# Fitting a nanobody to the helical surface of ClpS

Our story began with a histidine, one of a neighbouring pair on a helix of the target, with several nanobody side chains gathered around it. That target was the bacterial ATP-dependent Clp protease adapter protein ClpS. Nothing was measured in a lab: the structures were computed, and each effect was judged from the predicted interface.

The target: MGVSDTATRTQPRTQTRTPPQYKVLLLNDDYTPMDFVVEVLMRFFGKSELEAVRVMLEVHHAGVGVAGVYPFEIAETKVAQVTRAAQQAEYPLQCTLEPE

The starting nanobody: EVQLLESGGGEVQPGGSLRLSCAASGFTSGILSMSWYRQAPGKQREWVSVIIDGSYIMYAESVKGRFTISRDNAKNTLYLQMSSLRAEDTAVYYCTSVVRTGALKYDIREYWGQGTLVTVKP

Predicted starting complex, target first:
Amino acid sequence: MGVSDTATRTQPRTQTRTPPQYKVLLLNDDYTPMDFVVEVLMRFFGKSELEAVRVMLEVHHAGVGVAGVYPFEIAETKVAQVTRAAQQAEYPLQCTLEPE
Amino acid sequence: EVQLLESGGGEVQPGGSLRLSCAASGFTSGILSMSWYRQAPGKQREWVSVIIDGSYIMYAESVKGRFTISRDNAKNTLYLQMSSLRAEDTAVYYCTSVVRTGALKYDIREYWGQGTLVTVKP
């Protein structure tokens, strides 16, 4: 089992690096209620009520807001959680990710 | 429950400056944000700038470096200092406010002023 892995290989010196980070974004639309956006931010992104209201207002006014910054797998999970919650509530709220 | 009255619009030459004011009255203690929007004739309304929580400020990319939003809390008045004005800044400018209108967080409403016309002559 570990025989192939016991061979000494030339590997780069291990570097401690933060994994690439991704912004999770919420997009404004004309149909999703403001209080649903606040609820999403508190429930899935761990925002306090005050933080969630601020991000909701950024989404509302500027058209997009940053809900959080995470490594890719976590960011992808957050997008999926928000997308499912929006679909279940029948709101068109869009959530996407992009590199920081 | 919040009334918004804009003033300060007018005609200005390209490269000129103008300061818009928006007096807020009524239930101003519930204000969560105040902002400026604009609408040019035949175009969609667009966001210009916002103050959230009285201190967190954002600008649309098209106005960054040229416009400055501010608020005088004692007078409940929002300002937009516009400089380096261009023909494309010609629009009706609207003051808006997002307000929590009661003890419950679910009662959040947006109020709009009547607008003030800014014309930048070609």

Numbering ran sequentially along each chain, with no antibody scheme. Our histidine was the target's H61, and around it sat the binder's S33 from CDR1, V50 from CDR2, and Y37 and W47 from the framework. CDR2 also lay against target R54, L57 and E58, while CDR3 reached target D35, E49, L57 and H60.

Every swap was made in the binder, and each trial was compared with the best design so far, which I'll call the reference.

## Trial 1: T96→S

At the base of CDR3, T96 only grazed target H61. With T96→S, predicted binding was essentially unchanged, and the reference stayed. Serine made no lasting contact with ClpS, so threonine's methyl group probably contributed little.

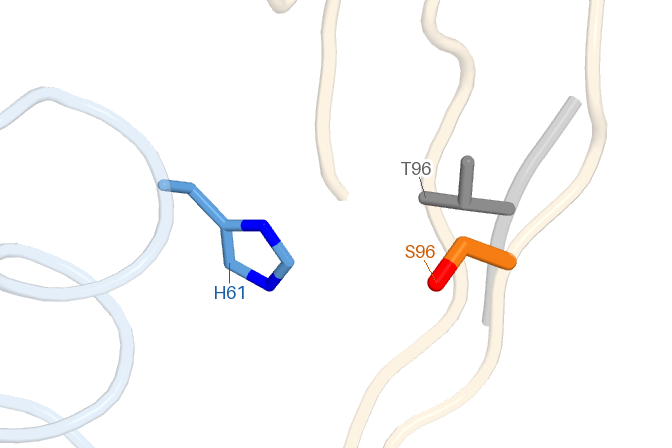
T96→S beside target H61, with the old side chain gray, the new one orange and the target blue. Here and below, any dashes link polar atoms that lie close in one sampled model; the text counts only contacts that most of the models share.

## Trial 2: I52→S, M58→E, E110→N

In CDR2, I52 lay against target R54 and L57, and M58 against target E58. In CDR3, E110 hydrogen-bonded to target H60. Swapping all three made predicted binding far weaker. No reliable pose emerged. Lost packing, a disturbed hydrogen bond or repulsion between glutamates could each have contributed.

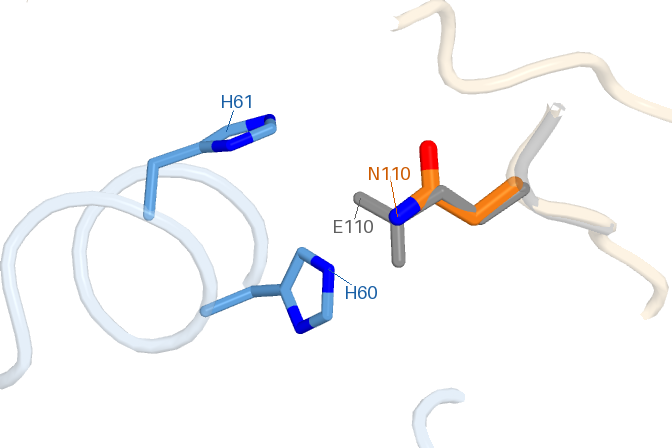
E110→N near target H60 and H61, with the variant overlaid on the reference pose.

## Trial 3: S35→N, I52→N, M58→Y

Here S35, a CDR1 residue that brushed target H61, changed along with I52 and M58, which together covered target R54, L57 and E58. Predicted binding was much weaker, and the nanobody could not be placed with confidence. Polar asparagine may have been a poor partner for target L57, though no swap was isolated.

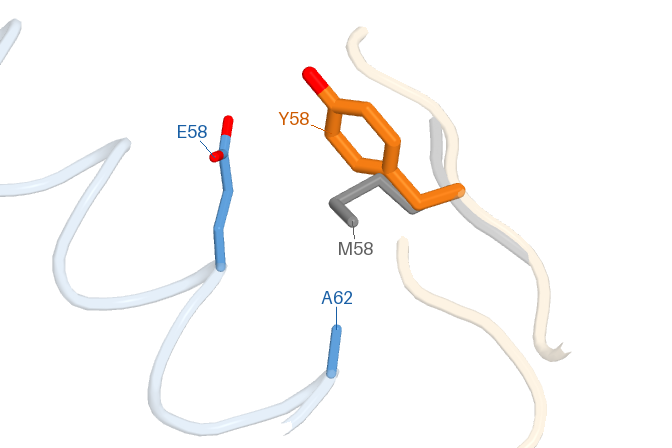
M58→Y near target E58 and A62, with the variant overlaid on the reference pose.

## Trial 4: E110→T

E110 both rested against target H60 and hydrogen-bonded to it. On its own, E110→T left predicted binding far weaker. The pose was too uncertain to read, but threonine is shorter and uncharged, so I suspect that the histidine needed glutamate's reach or its carboxylate.

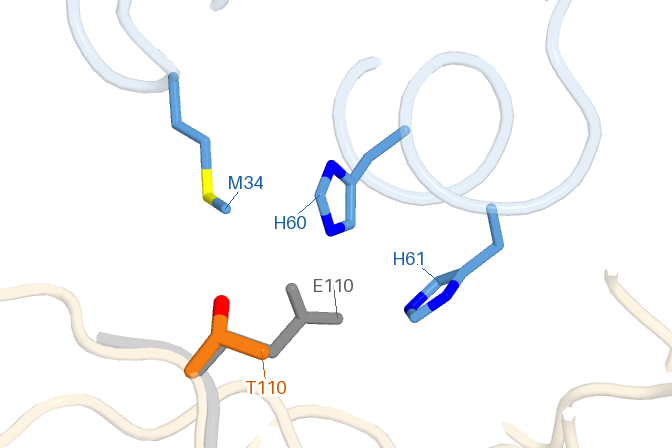
E110→T near target M34, H60 and H61, with the variant overlaid on the reference pose.

## Trial 5: S35→K, Y106→N, I108→N

S35 sat at the edge of target H61, while in CDR3, Y106 leaned on target D35 and I108 skimmed target M34. The result was much weaker predicted binding, with no dependable pose. Lysine may have crowded the histidine, or the asparagines may have removed useful nonpolar surface.

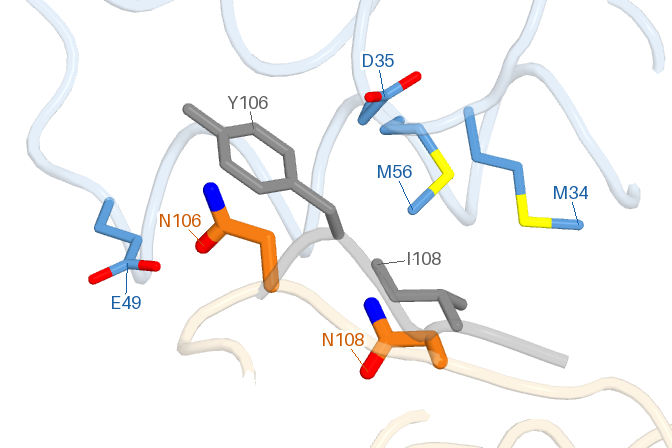
Y106→N and I108→N near target M34, D35, E49 and M56, overlaid on the reference pose.

## Trial 6: T96→N

This swap returned to T96 and its faint contact with target H61. Predicted binding was stronger, and the variant became the reference. Asparagine still only grazed the histidine, so its own contacts did not explain the gain. In the new reference, binder S35 hydrogen-bonded to target H61, which suggested an indirect effect.

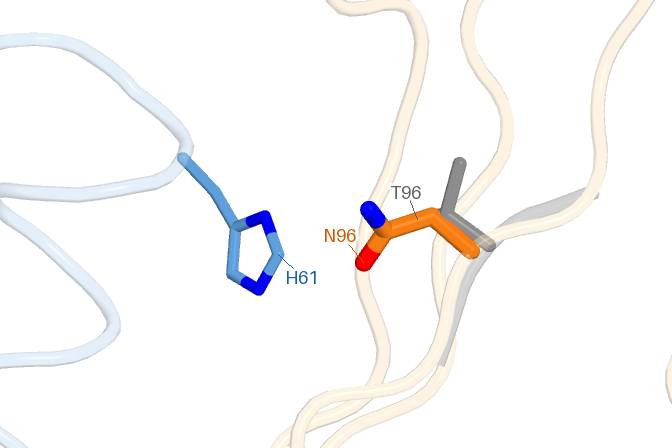
T96→N beside target H61.

## Trial 7: Y56→E

The ring of Y56, in CDR2, lay against target R54. With glutamate there, predicted binding became far weaker. The new side chain only brushed target L50 and R54, forming no salt bridge. Binder I108 picked up target D35, but binder S35 lost its bond to target H61. An opposite charge near the arginine was apparently no substitute for packing.

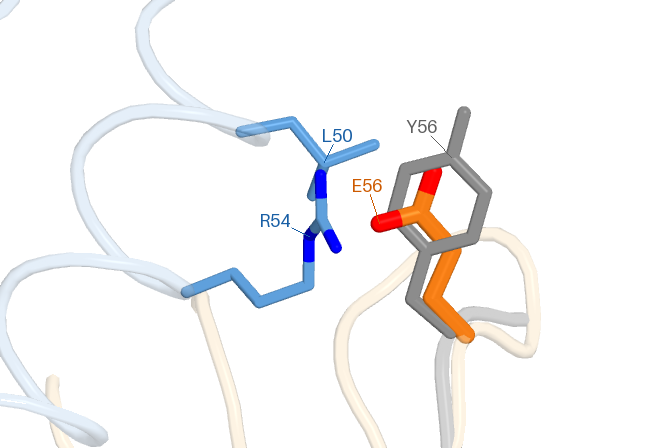
Y56→E near target L50 and R54, with the old binder overlaid on the new pose.

## Trial 8: V50→W

V50 was one of the side chains nestled against target H61. Tryptophan in its place gave much weaker predicted binding. The large ring lay on target R54, L57 and E58 instead. Despite new contacts elsewhere, binder S33 and S35 both lost their hydrogen bonds to the histidine, and S33 left target L57. The extra bulk probably pried the histidine's pocket apart.

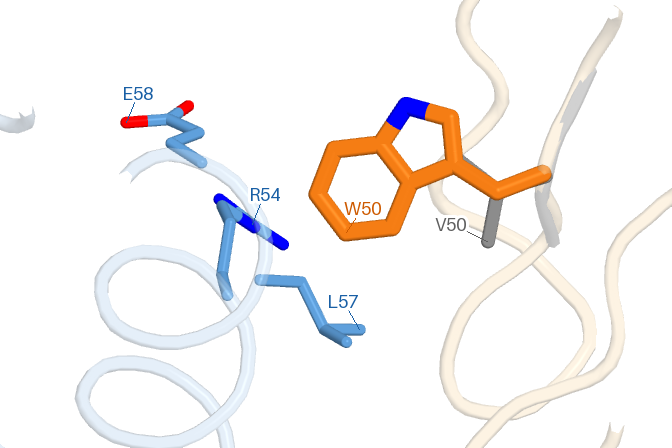
V50→W near target R54, L57 and E58, with the old binder overlaid on the new pose.

## Trial 9: I52→D

I52 spanned target R54 and L57, and this time it changed alone. Predicted binding came out far weaker. The pose shifted, aspartate merely skimmed target L50, and binder S33 and S35 let go of target H61. Leucine and the stem of arginine offer nonpolar surface, so this spot likely needed a hydrophobic partner, consistent with the earlier serine and asparagine variants.

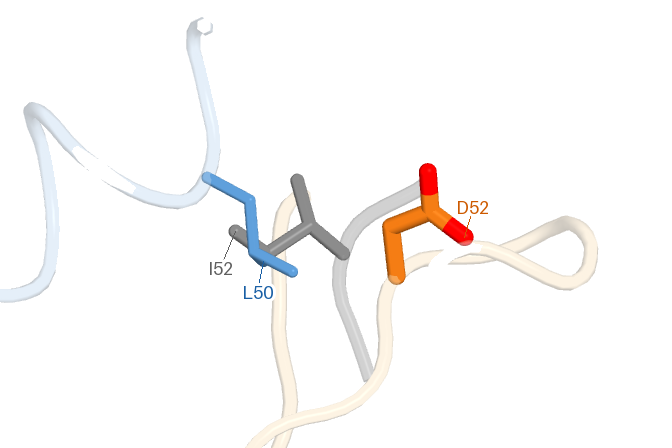
I52→D near target L50, with the old binder overlaid on the new pose.

## Trial 10: S33→Y

S33 did two jobs, touching target L57 and hydrogen-bonding to target H61. S33→Y made predicted binding much weaker and left no trustworthy pose. Tyrosine has a hydroxyl too, but carries it at the far end of a ring that probably had no room here.

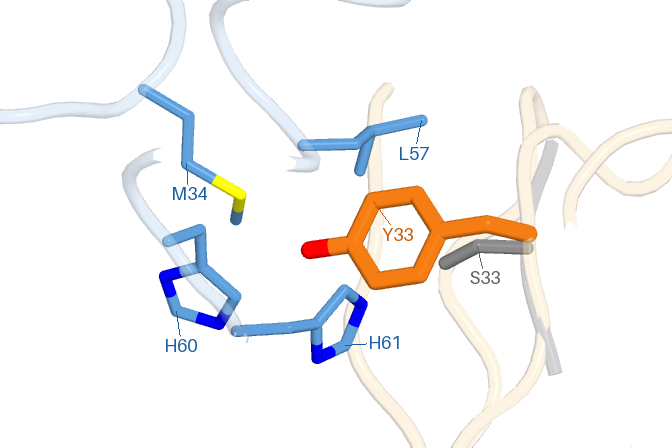
S33→Y near target M34, L57, H60 and H61, overlaid on the reference pose.

## Trial 11: S35→H, V98→A, E110→Y

S35 and E110 hydrogen-bonded to target H61 and H60 respectively, and V98 in CDR3 sat against target M34 and L57. Predicted binding was far weaker after these swaps, and the placement was uncertain. Both histidines had their partners altered while a hydrophobic contact was trimmed, so I cannot single out a cause.

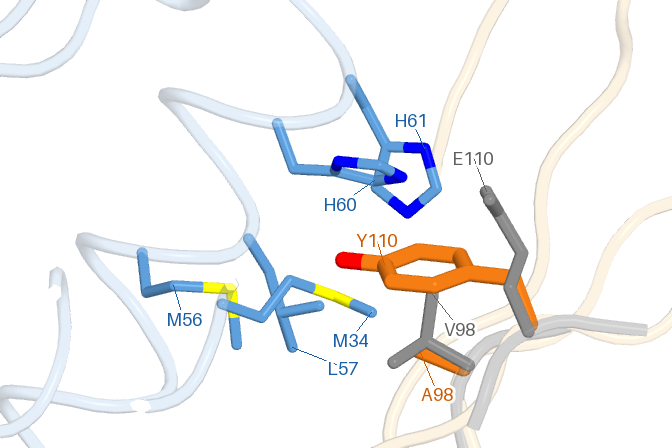
E110→Y and V98→A near target M34, L57, H60 and H61, overlaid on the reference pose.

## Trial 12: Y56→L, M58→R, I108→L

Y56 rested on target R54, M58 on target E58, and I108 on target M34. Together these swaps gave stronger predicted binding, and all three were carried forward.

Binder R58 formed a salt bridge with target E58, binder L56 settled against that same glutamate, and binder L108 kept hold of target M34. Elsewhere, binder D53 met target R54, while binder L32 drew back from target V53. The new charge pair was an appealing explanation, but it was never tested alone.

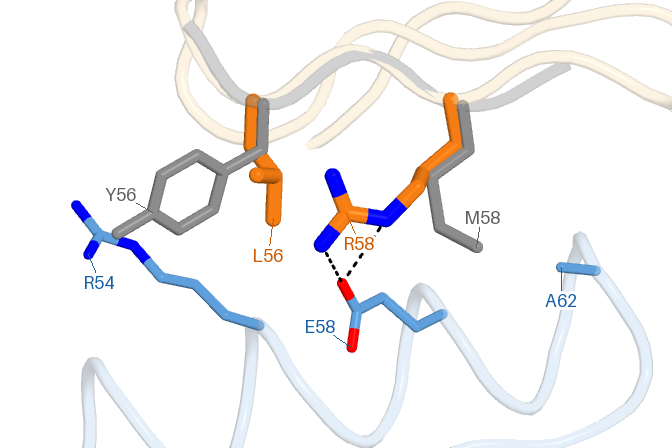
M58→R and Y56→L near target R54, E58 and A62.

## Trial 13: L32→W, R58→Y, Y106→K

L32 in CDR1 lightly touched target V53 and L57, R58 paired with target E58, and Y106 covered target D35 and V38. This combination was predicted to bind far more weakly. Tryptophan reached target E49 and V53, tyrosine lay on target R54, and lysine formed a salt bridge with target E39. Those gains may not have repaid the loss of the arginine's salt bridge and the CDR3 packing.

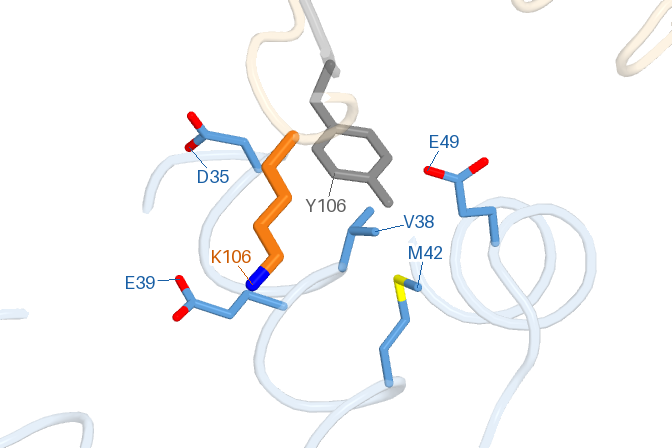
Y106→K near target D35, V38, E39, M42 and E49.

## Trial 14: V98→T, Y106→R, L108→I

All three sat in CDR3: V98 against target M34 and L57, Y106 against target D35 and V38, and L108 against target M34. Predicted binding was weaker. Threonine retained only target L57 and arginine only target V38, while isoleucine stayed on the methionine. Binder S33 also slipped off target L57. Thinner hydrophobic packing was a plausible shared cause.

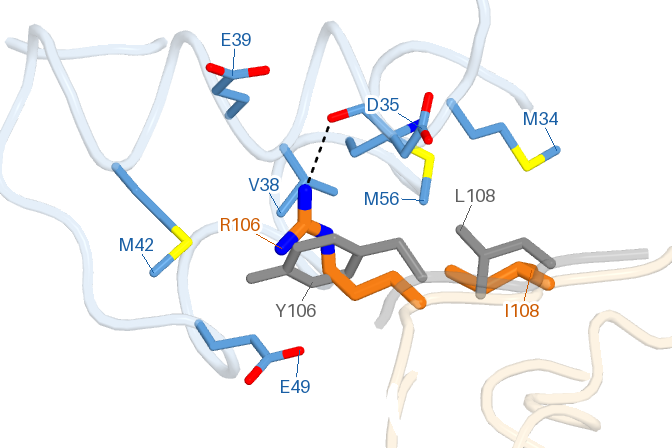
Y106→R and L108→I near target M34, D35, V38 and their neighbours.

## Trial 15: N96→Q

N96, just within reach of target H61, was lengthened by one methylene. Predicted binding turned far weaker. Glutamine grazed both target histidines, and binder E110 lost its packing against target H60. Since serine, threonine and asparagine had all been accommodated, the extra length probably disturbed this corner.

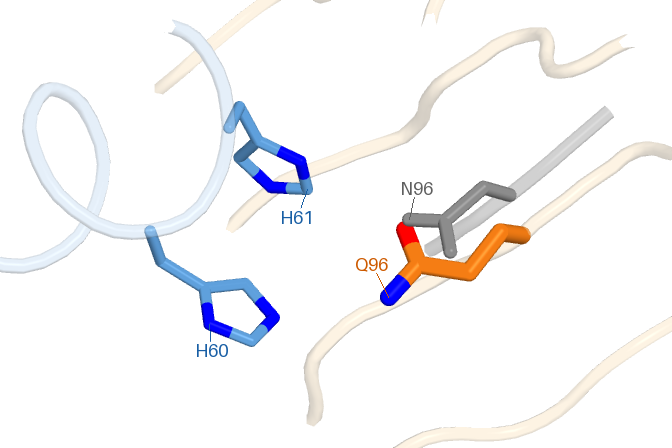
N96→Q beside target H60 and H61.

## Trial 16: S33→R, R58→W, L108→V

S33 engaged target L57 and H61, R58 bridged to target E58, and L108 lay on target M34. Much weaker predicted binding followed, without a credible pose. Crowding at binder position 33 would have fitted the tyrosine result, although the other swaps also removed a charge and shortened a hydrophobic side chain.

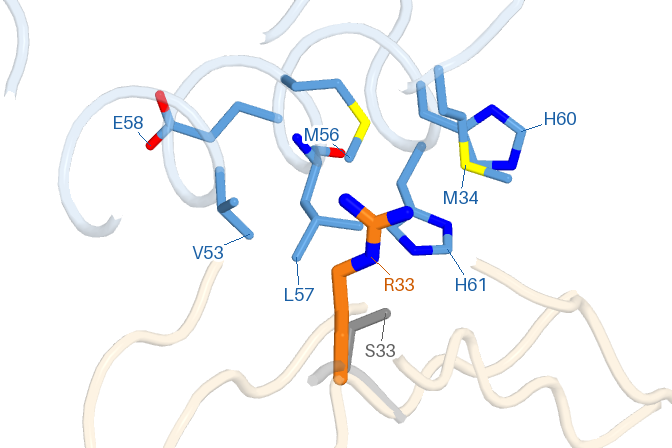
S33→R near target L57, H60, H61 and their neighbours, overlaid on the reference pose.

## Trial 17: Y106→L

Y106, lying across target D35 and V38, now changed by itself. Predicted binding grew stronger, and this design became the reference. Leucine kept target V38 and exchanged the aspartate for target V53. An aliphatic side chain between two valines was likely the better chemical match.

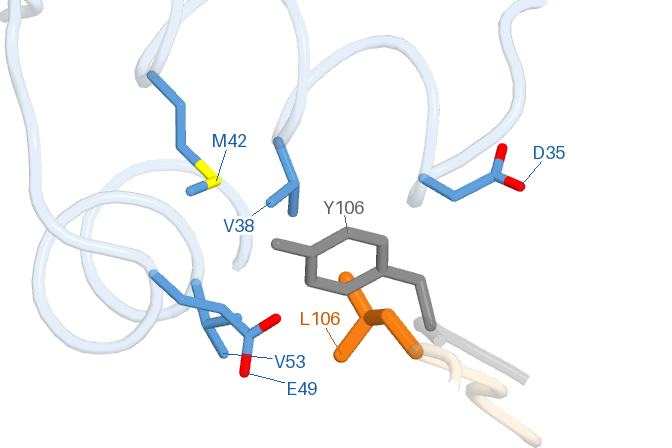
Y106→L near target D35, V38, M42, E49 and V53.

## Trial 18: S33→F

S33 still touched target L57 and hydrogen-bonded to target H61. With phenylalanine, predicted binding was far weaker, and the pose was unreliable. This ring could not supply serine's hydrogen bond, and like tyrosine and arginine it was probably too large.

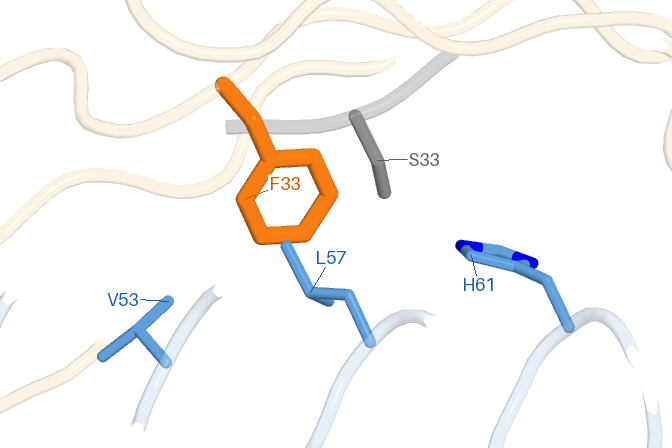
S33→F near target V53, L57 and H61.

## Trial 19: V98→T, L106→R, L108→T

V98 contacted target M34 and L57, L106 target V38 and V53, and L108 target M34. The swaps left predicted binding much weaker, so the reference stood.

Binder T98 kept only target L57, and binder T108 scarcely reached target M34. The new arginine lay on target D35 and V38 and paired with target E49, but binder R100 lost its own bridge to that glutamate. The loop seemed to have given up hydrophobic packing merely to trade one salt bridge for another.

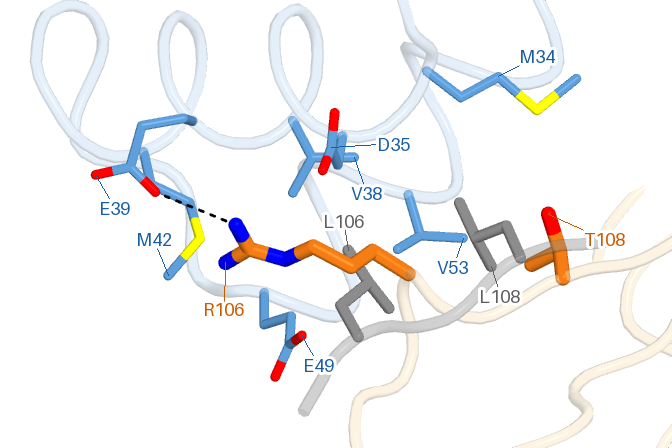
L106→R and L108→T near target M34, D35, V38, E49 and V53.

## The design and its target

The best design came from trial 17 and carried Y56→L, M58→R, T96→N, Y106→L and I108→L. Its predicted binding was far stronger than the starting nanobody's, and its interface was modelled with confidence.

Its sequence: EVQLLESGGGEVQPGGSLRLSCAASGFTSGILSMSWYRQAPGKQREWVSVIIDGSLIRYAESVKGRFTISRDNAKNTLYLQMSSLRAEDTAVYYCNSVVRTGALKLDLREYWGQGTLVTVKP

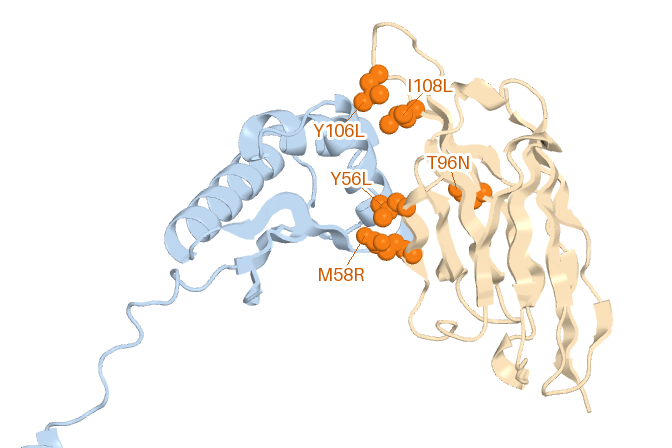
The final complex, with ClpS pale blue, the nanobody pale orange and the side chains that differ from the start as orange spheres.

So what did ClpS want? The predictions favored a close-fitting pocket for target H61, with hydrogen bonds from binder S33, S35 and Y37 and walls formed by binder W47 and V50. Beside it, they favored glutamate at binder position 110 for target H60, and asparagine at binder position 96.

In CDR2, the favored arrangement put hydrophobic I52 across target R54, L57 and E58, with binder L56 alongside. Complementary charges flanked them, binder D53 for target R54 and binder R58 for target E58. In CDR3, aliphatic V98, L106 and L108 covered target M34, V38, V53 and L57, while binder R100 paired with target E49.

The predictions argued against bulk at binder positions 33 and 50, acids at 52 and 56, glutamine at 96 and threonine at 110. Polar replacements across the hydrophobic part of CDR3 also fared poorly, though they were only tried in combination. Above all, new contacts did not make up for loosening the hold on the two histidines.